Student: The target is a putative XRE family transcriptional regulator from Deinococcus: MPARKPQPTDPLVQEVRIRVGQRIRELRLAKGMNQDEFAAAAGIHRTHPGKLENAQIDPQLSTLVKVASALGVRVDELLT

The starting nanobody, numbered sequentially along its chain, is: QVKLQQSGGGLVQPGGSLRLSCAASESVPNILANGWYRQAPGNQRELVATILSNGKTYYADSVKGRFTISRDNAKNTVYLQMNNLEPGDTAVYYCNLAARDERGEEVHYWGQGTQVTVSS

Here is the predicted structure of the unmutated complex.
């Protein structure tokens, strides 16, 4: 069987992932945290901050809740 | 290689003002944020102020209304204007520049540190 070619992410989903990632980075940097400190504060894997901020993964709601809590914001503030 | 050169510290009486400068040796592409941190003896380093690439600023509660961060992109320089200084502001101040490298990874550059002493 030939290797499957990667399929493009839905453009609407990718647009939201980019906005969320930019917002996460803004809030993290506003609090003066590097990515390792942020991962520890949010209780997420240390590779997740980079992937989230660079829109490289589609986060679960549970992940966004942990992230918002660590940043001291409501989840809906990650979507603006 | 990018280097951050700090200047502007010193000894000042309470109520006085100082302006710290942090100049990058060259233009840095893909800047994410500039920050000022401080560390007093026996304490952990703490964030003082942040300016994001989009111009938004953030301040520690202890310095709000007294300190102002700004950036002059033409000079590759970030500033911290410190007014109404208090003895509790005595610390070594460090500037930080966060940027995205060629691989998209976040990198940080740090200045050498500048002593600020507020003595009564």
């Amino acid at each position: 069987m030939p290797a499957r070619k990667p399929q493009p992410t839905d453009p609407l989903v990718q647009e939201v992932r980019i906005r969320v990632g930019q917002r996460i980075r803004e809030l993290r940097l506003a609090k003066g945290m590097n990515q390792d400190e942020f991962a520890a504060a949010a209780g997420i894997h240390r590779t997740h901050p980079g992937k989230l901020e660079n829109a490289q993964i589609d986060p679960q709601l549970s992940t966004l809740v942990k992230v918002a809590s660590a940043l001291g914001v409501r989840v809906d503030e990650l979507l603006t | 290689q990018v280097k951050l050169q700090q200047s502007g510290g010193g000894l000042v009486q309470p109520g006085g003002s100082l302006r710290l400068s942090c100049a990058a040796s060259e233009s840095v592409p893909n800047i994410l944020a500039n920050g000022w941190y401080r560390q007093a003896p026996g304490n952990q380093r703490e964030l003082v102020a942040t300016i994001l690439s989009n111009g938004k600023t953030y301040y520690a509660d202890s310095v709000k209304g007294r300190f102002t961060i700004s950036r002059d992109n033409a000079k590759n320089t970030v500033y911290l204007q410190m007014n109404n200084l208090e003895p509790g502001d005595t610390a070594v101040y460090y500037c930080n520049l966060a940027a995205r490298d060629e691989r998209g990874e976040e990198v940080h550059y740090w200045g050498q540190g500048t002593q600020v002493t507020v003595s009564s």

Tutor: Every structure and every effect on binding here is a computer prediction, not a measurement.

Student: What does V107P in the binder's CDR3 do?

Tutor: The modelled interaction gets stronger, so this variant becomes the parent sequence. Neither valine nor proline keeps a steady hold on the target, although binder L32 gains a contact with target L29. Proline restricts the backbone and may steady the loop, but that is an inference.

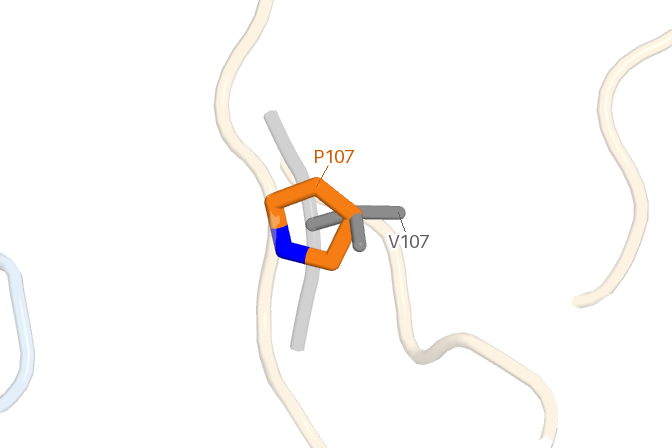
V107P with no target residue near enough to draw, in close-up colours of gray for the old side chain, orange for the new and blue for any target residues. Each close-up shows one of several predicted models, with close polar atoms joined by dashes; only those that persist from model to model count as bonds in the text.

Student: And L52Q, in CDR2?

Tutor: It underperforms in silico and is dropped. Leucine rests against target E26. Glutamine keeps that contact and adds a hydrogen bond to the E26 backbone, which perhaps fails to repay the cost of taking a polar group out of water.

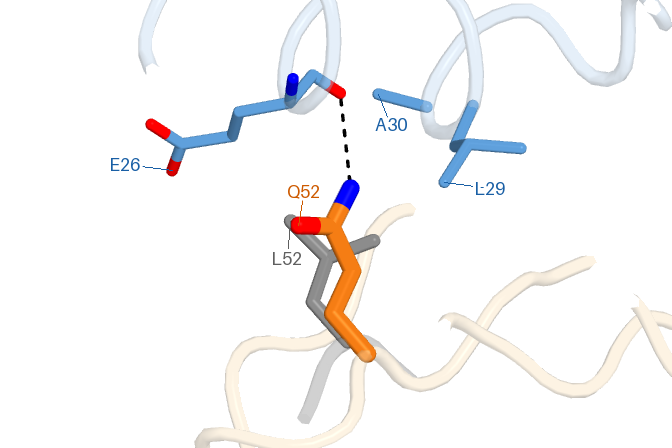
L52Q beside target E26, L29 and A30.

Student: What about E106K in CDR3?

Tutor: That is predicted to diminish binding sharply. The glutamate forms a salt bridge with target R28, though it also lies near the like-charged target E53. With lysine, the binder cannot be placed reliably. Facing R28 with another positive charge is a likely cause, and E106 stays.

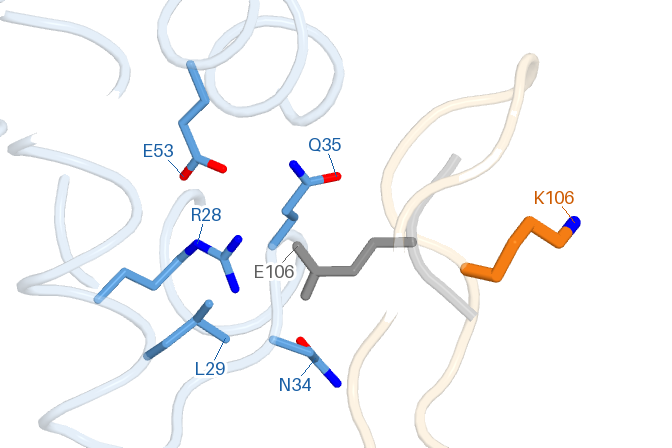
E106K laid onto the earlier design's pose, with target R28, N34, Q35 and E53.

Student: How does H108K, also in CDR3, fare?

Tutor: It outperforms the parent sequence in silico and replaces it. Histidine only grazes target N34, whereas the long, positive lysine forms a salt bridge with target E37 and a hydrogen bond to the backbone of target G32.

Other contacts shift too. Binder T50 gains a hydrogen bond to the target's A30 backbone, and binder K56 meets target E26. Binder L32 and A33 lose touch with target R25 and L29 respectively, and binder Y37 gives up its hydrogen bond to the G32 backbone.

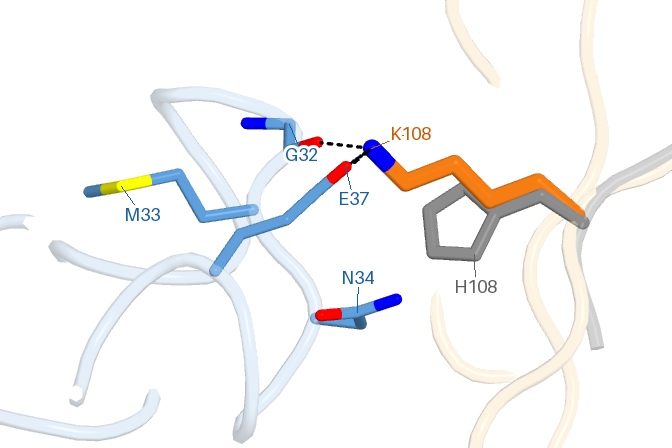
H108K with the old binder laid onto the new pose, near target G32, N34 and E37.

Student: What happens with L32F in CDR1?

Tutor: It is computed to be highly unfavorable, so leucine remains. The leucine lies against target L29, on a helix, while the phenylalanine variant yields no trustworthy complex. A rigid ring may fit poorly there, but there are no reliable new contacts to check.

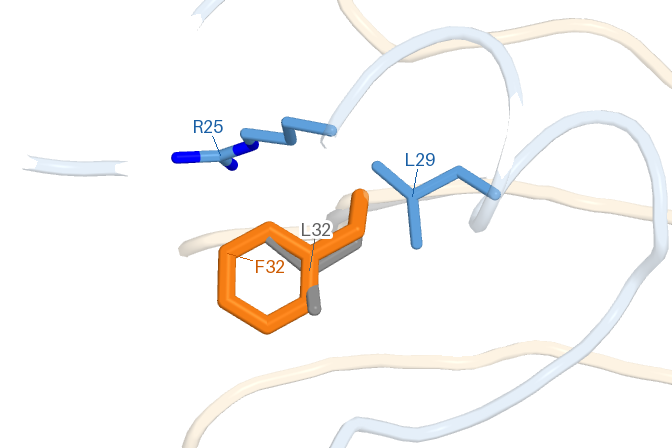
L32F laid onto the earlier design's pose, with target R25 and L29.

Student: And A98L in CDR3?

Tutor: This substitution is predicted to boost binding and joins the parent sequence. Alanine has no lasting target contact, but leucine reaches N34 in a target loop. Binder E106 also gains a backbone hydrogen bond to N34, and binder Y58 settles against target E26. Leucine plausibly fills a gap that alanine leaves open.

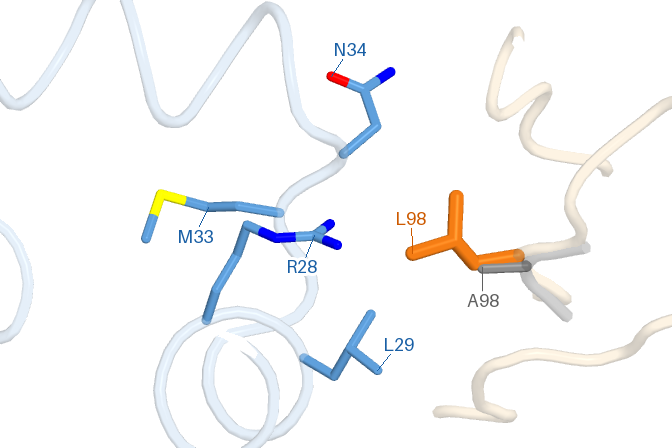
A98L among target R28, L29, M33 and N34.

Student: What does Y58L do in CDR2?

Tutor: The modelled interaction gets weaker, and tyrosine is kept. It touches target E26 and A30 and makes a hydrogen bond to E26. Leucine, shorter and without a hydroxyl, retains only the A30 contact, which suggests that reaching E26 matters.

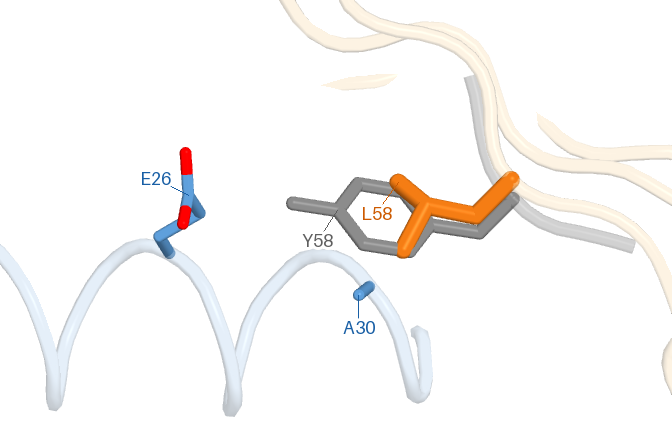
Y58L beside target E26 and A30.

Student: How about T50M, in the same loop?

Tutor: Predicted binding is about the same, so the parent sequence stands. Threonine sits against target A30 and forms a hydrogen bond to its backbone. Methionine loses the bond but touches both A30 and target G32, possibly an even trade.

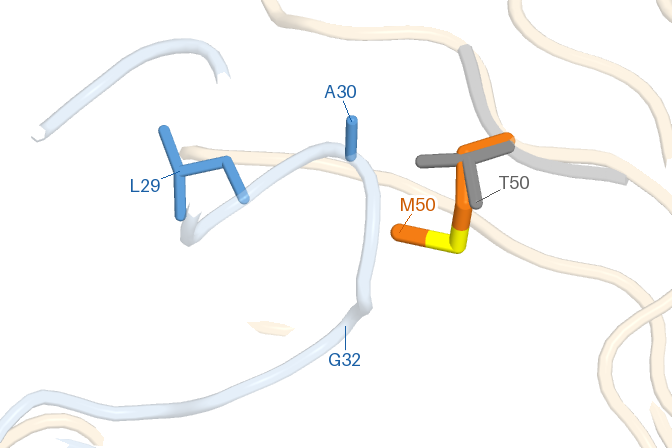
T50M near target L29, A30 and G32.

Student: What does L32F do now that the parent sequence carries K108 and L98?

Tutor: It underperforms in silico, though less severely than before, and is set aside. Phenylalanine contacts target L29 just as leucine does, so the contacts don't explain the loss.

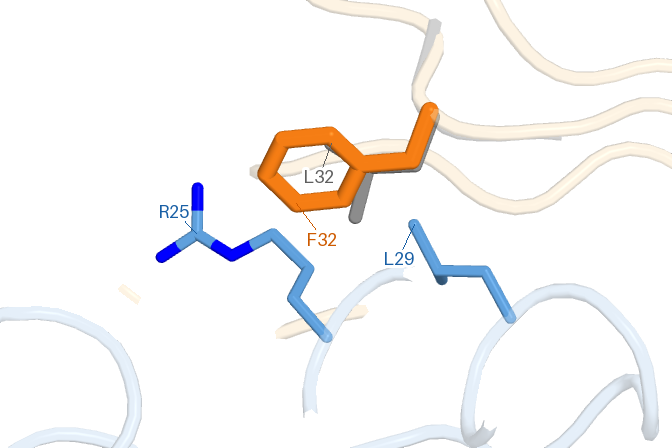
L32F beside target R25 and L29.

Student: And L98E in CDR3?

Tutor: The modelled interaction gets much weaker. Glutamate keeps leucine's contact with target N34 and even adds a salt bridge to target R28, but binder E106 loses its backbone hydrogen bond to N34. A charge may be costly in this spot, particularly with E106 already pairing with R28. Leucine stays.

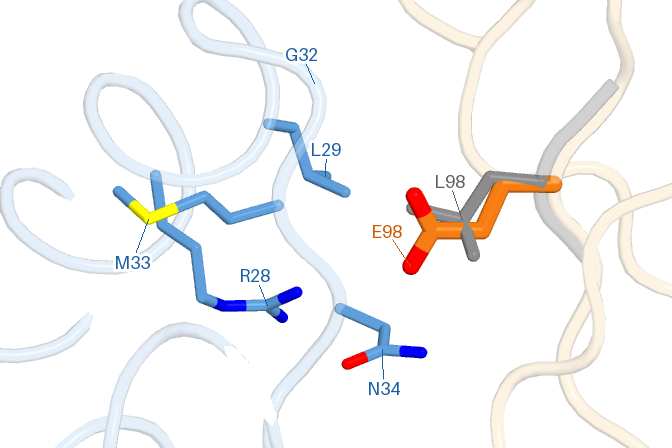
L98E among target R28, G32, M33 and N34.

Student: What comes of E106Y?

Tutor: It falls far behind the parent sequence in silico and is discarded. At this stage E106 has its salt bridge to target R28, its backbone hydrogen bond to target N34, and both a side-by-side contact with target Q35 and a hydrogen bond to that residue's backbone. Tyrosine keeps none of these. The binder docks differently, with the ring against target R25, E26 and L29, suggesting that glutamate helps set the orientation.

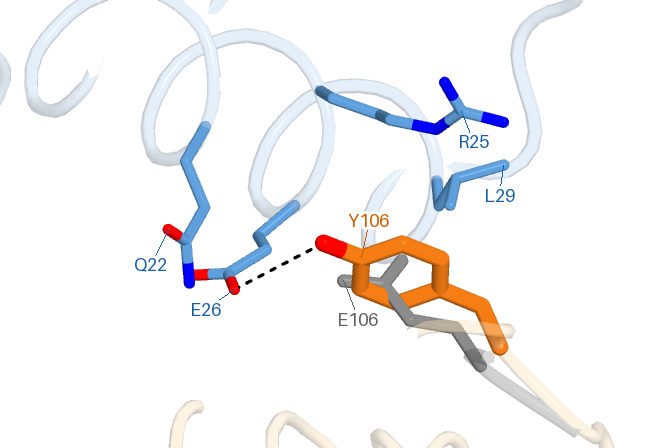
E106Y with the old binder laid onto the new pose, near target R25, E26 and L29.

Student: And L98W?

Tutor: A large drop in binding is predicted, so it is not adopted. Tryptophan extends leucine's N34 contact to target L29, G32 and M33. Across the interface, however, binder Y58 loses its hold on target E26, even as binder N54 gains a hydrogen bond to it. Binder E106 also comes near the like-charged target E53, while binder E105 moves away from target D36. The bulky ring may push the binder out of its better seating.

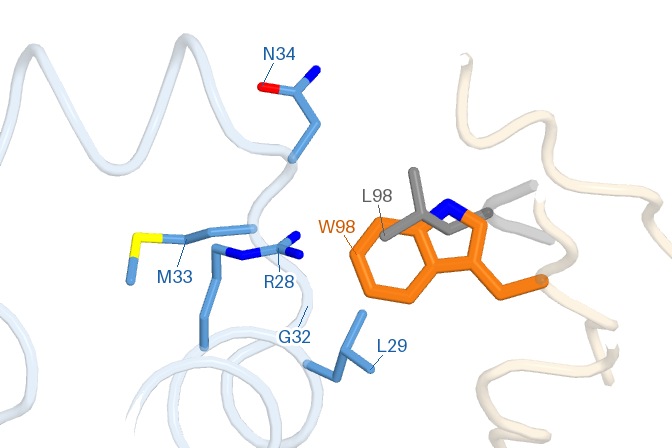
L98W among target L29, G32, M33 and N34.

Student: What about E102S in CDR3?

Tutor: The computed interaction hardly changes, and neither does the parent sequence. Both glutamate and serine lack a stable target contact, so this charge seems to matter little.

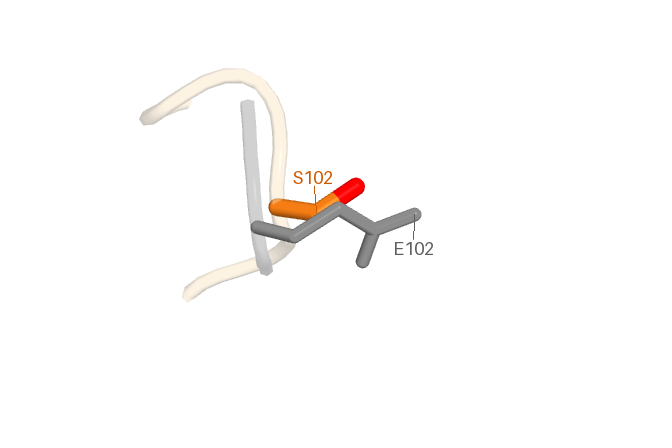
E102S, with no target residue close enough to draw.

Student: How does T50P in CDR2 compare?

Tutor: It performs about as well in silico, and threonine is retained. Proline still touches target A30 but cannot donate a hydrogen bond to its backbone. That bond appears dispensable.

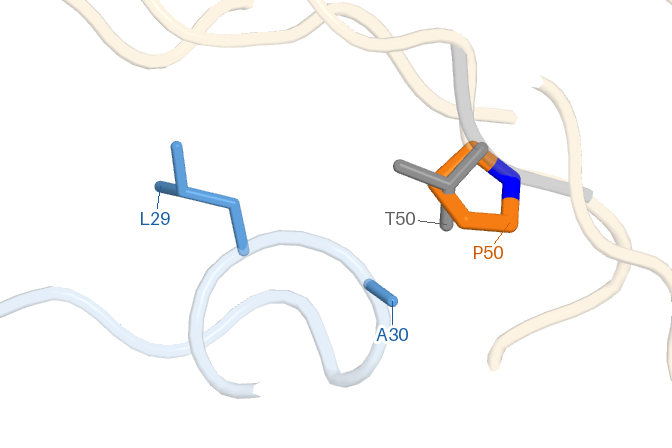
T50P beside target L29 and A30.

Student: And R103S in CDR3?

Tutor: It is computed to be roughly neutral and isn't carried forward. Neither arginine nor serine engages the target consistently, so there is little to lose or gain.

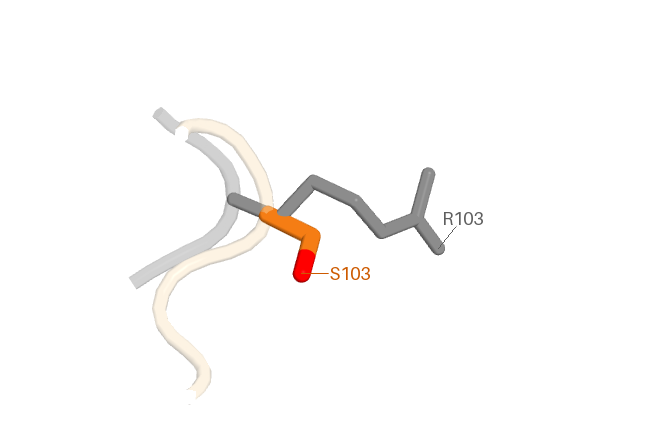
R103S, with no target residue within drawing range.

Student: What is the effect of K108N?

Tutor: It is predicted to diminish binding, and lysine stays. The salt bridge to target E37 and the hydrogen bond to the target's G32 backbone both disappear, leaving asparagine just brushing target N34 and E37. Together with the histidine result, this points to a need for reach and positive charge.

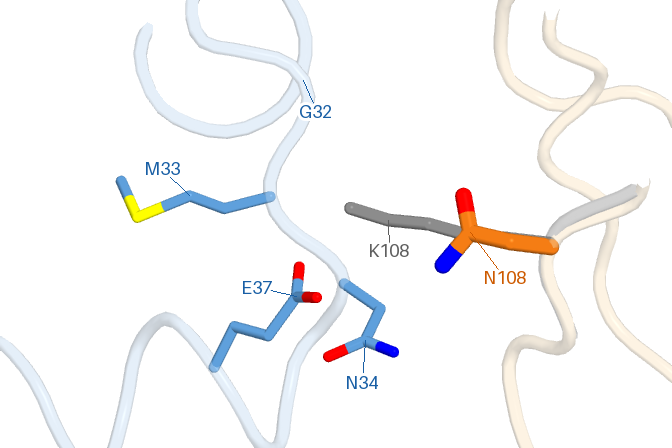
K108N near target G32, N34 and E37.

Student: And E106R?

Tutor: The modelled interaction weakens greatly, so glutamate remains. Arginine loses the links to target R28 and Q35 and only skims target N34. Like lysine and tyrosine, it cannot offer R28 a negative partner, which may be their shared weakness.

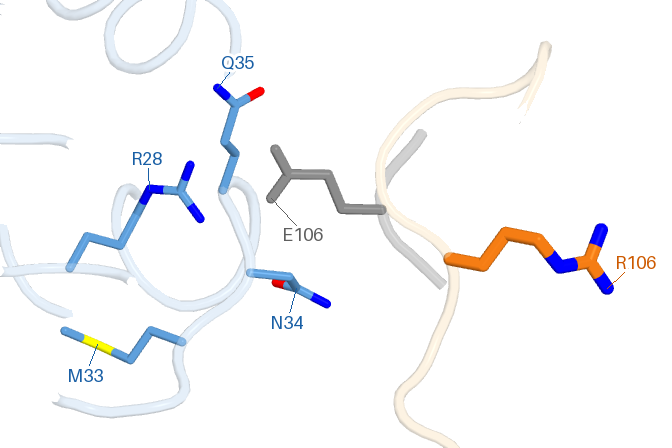
E106R near target R28, N34 and Q35.

Student: What does T50I do?

Tutor: Predicted binding stays about level, and the parent sequence is kept. Isoleucine preserves the contact with target A30 without threonine's hydrogen bond, and binder L52 loses touch with target E26. Neither loss appears to cost much here.

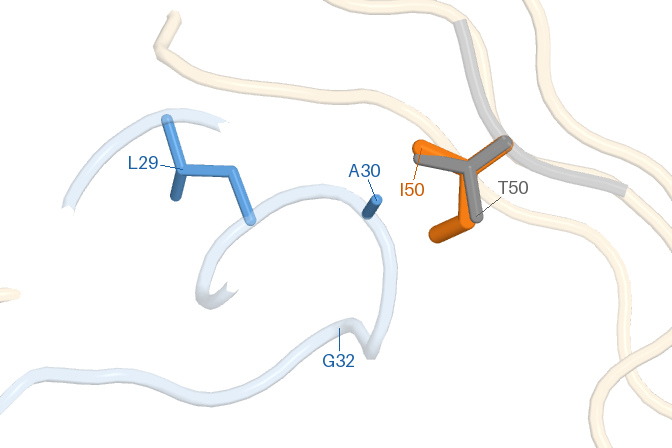
T50I near target L29, A30 and G32.

Student: Which design comes out best overall?

Tutor: The one carrying V107P, H108K and A98L, which far outperforms the starting nanobody in silico and has a confidently predicted interface: QVKLQQSGGGLVQPGGSLRLSCAASESVPNILANGWYRQAPGNQRELVATILSNGKTYYADSVKGRFTISRDNAKNTVYLQMNNLEPGDTAVYYCNLLARDERGEEPKYWGQGTQVTVSS

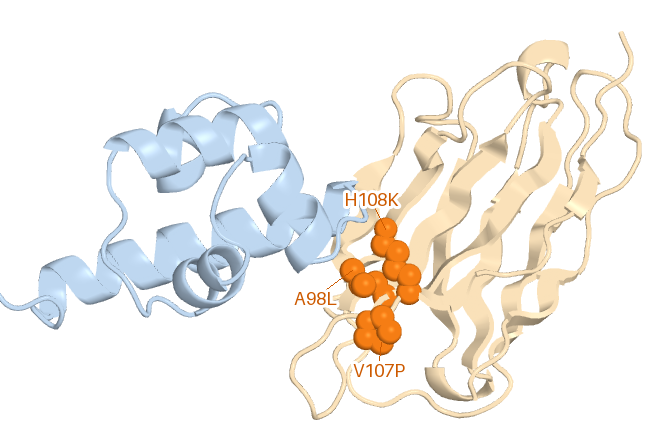
The final complex, with the target pale blue, the binder pale orange and side chains that differ from the start as orange spheres.

Student: So what does this target want from a binder?

Tutor: The predictions favor complementary charges on either side of the target's G32 to N34 loop. Binder position 106 needs glutamate for target R28, with further holds on N34 and Q35, and position 108 needs a long, positive side chain for target E37. At binder position 98, a medium-sized hydrophobic residue against N34 does best. Proline at 107 is favored too, probably indirectly.

Along the target helix bearing E26, L29 and A30, the predictions favor leucines at binder positions 32 and 52 and a tyrosine at 58 that can hydrogen bond to E26. Binder position 50 accepts several side chains that touch A30, and 102 and 103 tolerate serine.

They argue against a positive or aromatic residue at 106, an acid or a bulky ring at 98, phenylalanine at 32, glutamine at 52, and shorter replacements at 58 or 108. An added contact is not enough by itself, since L52Q, L98E and L98W each gain one and still lose predicted binding.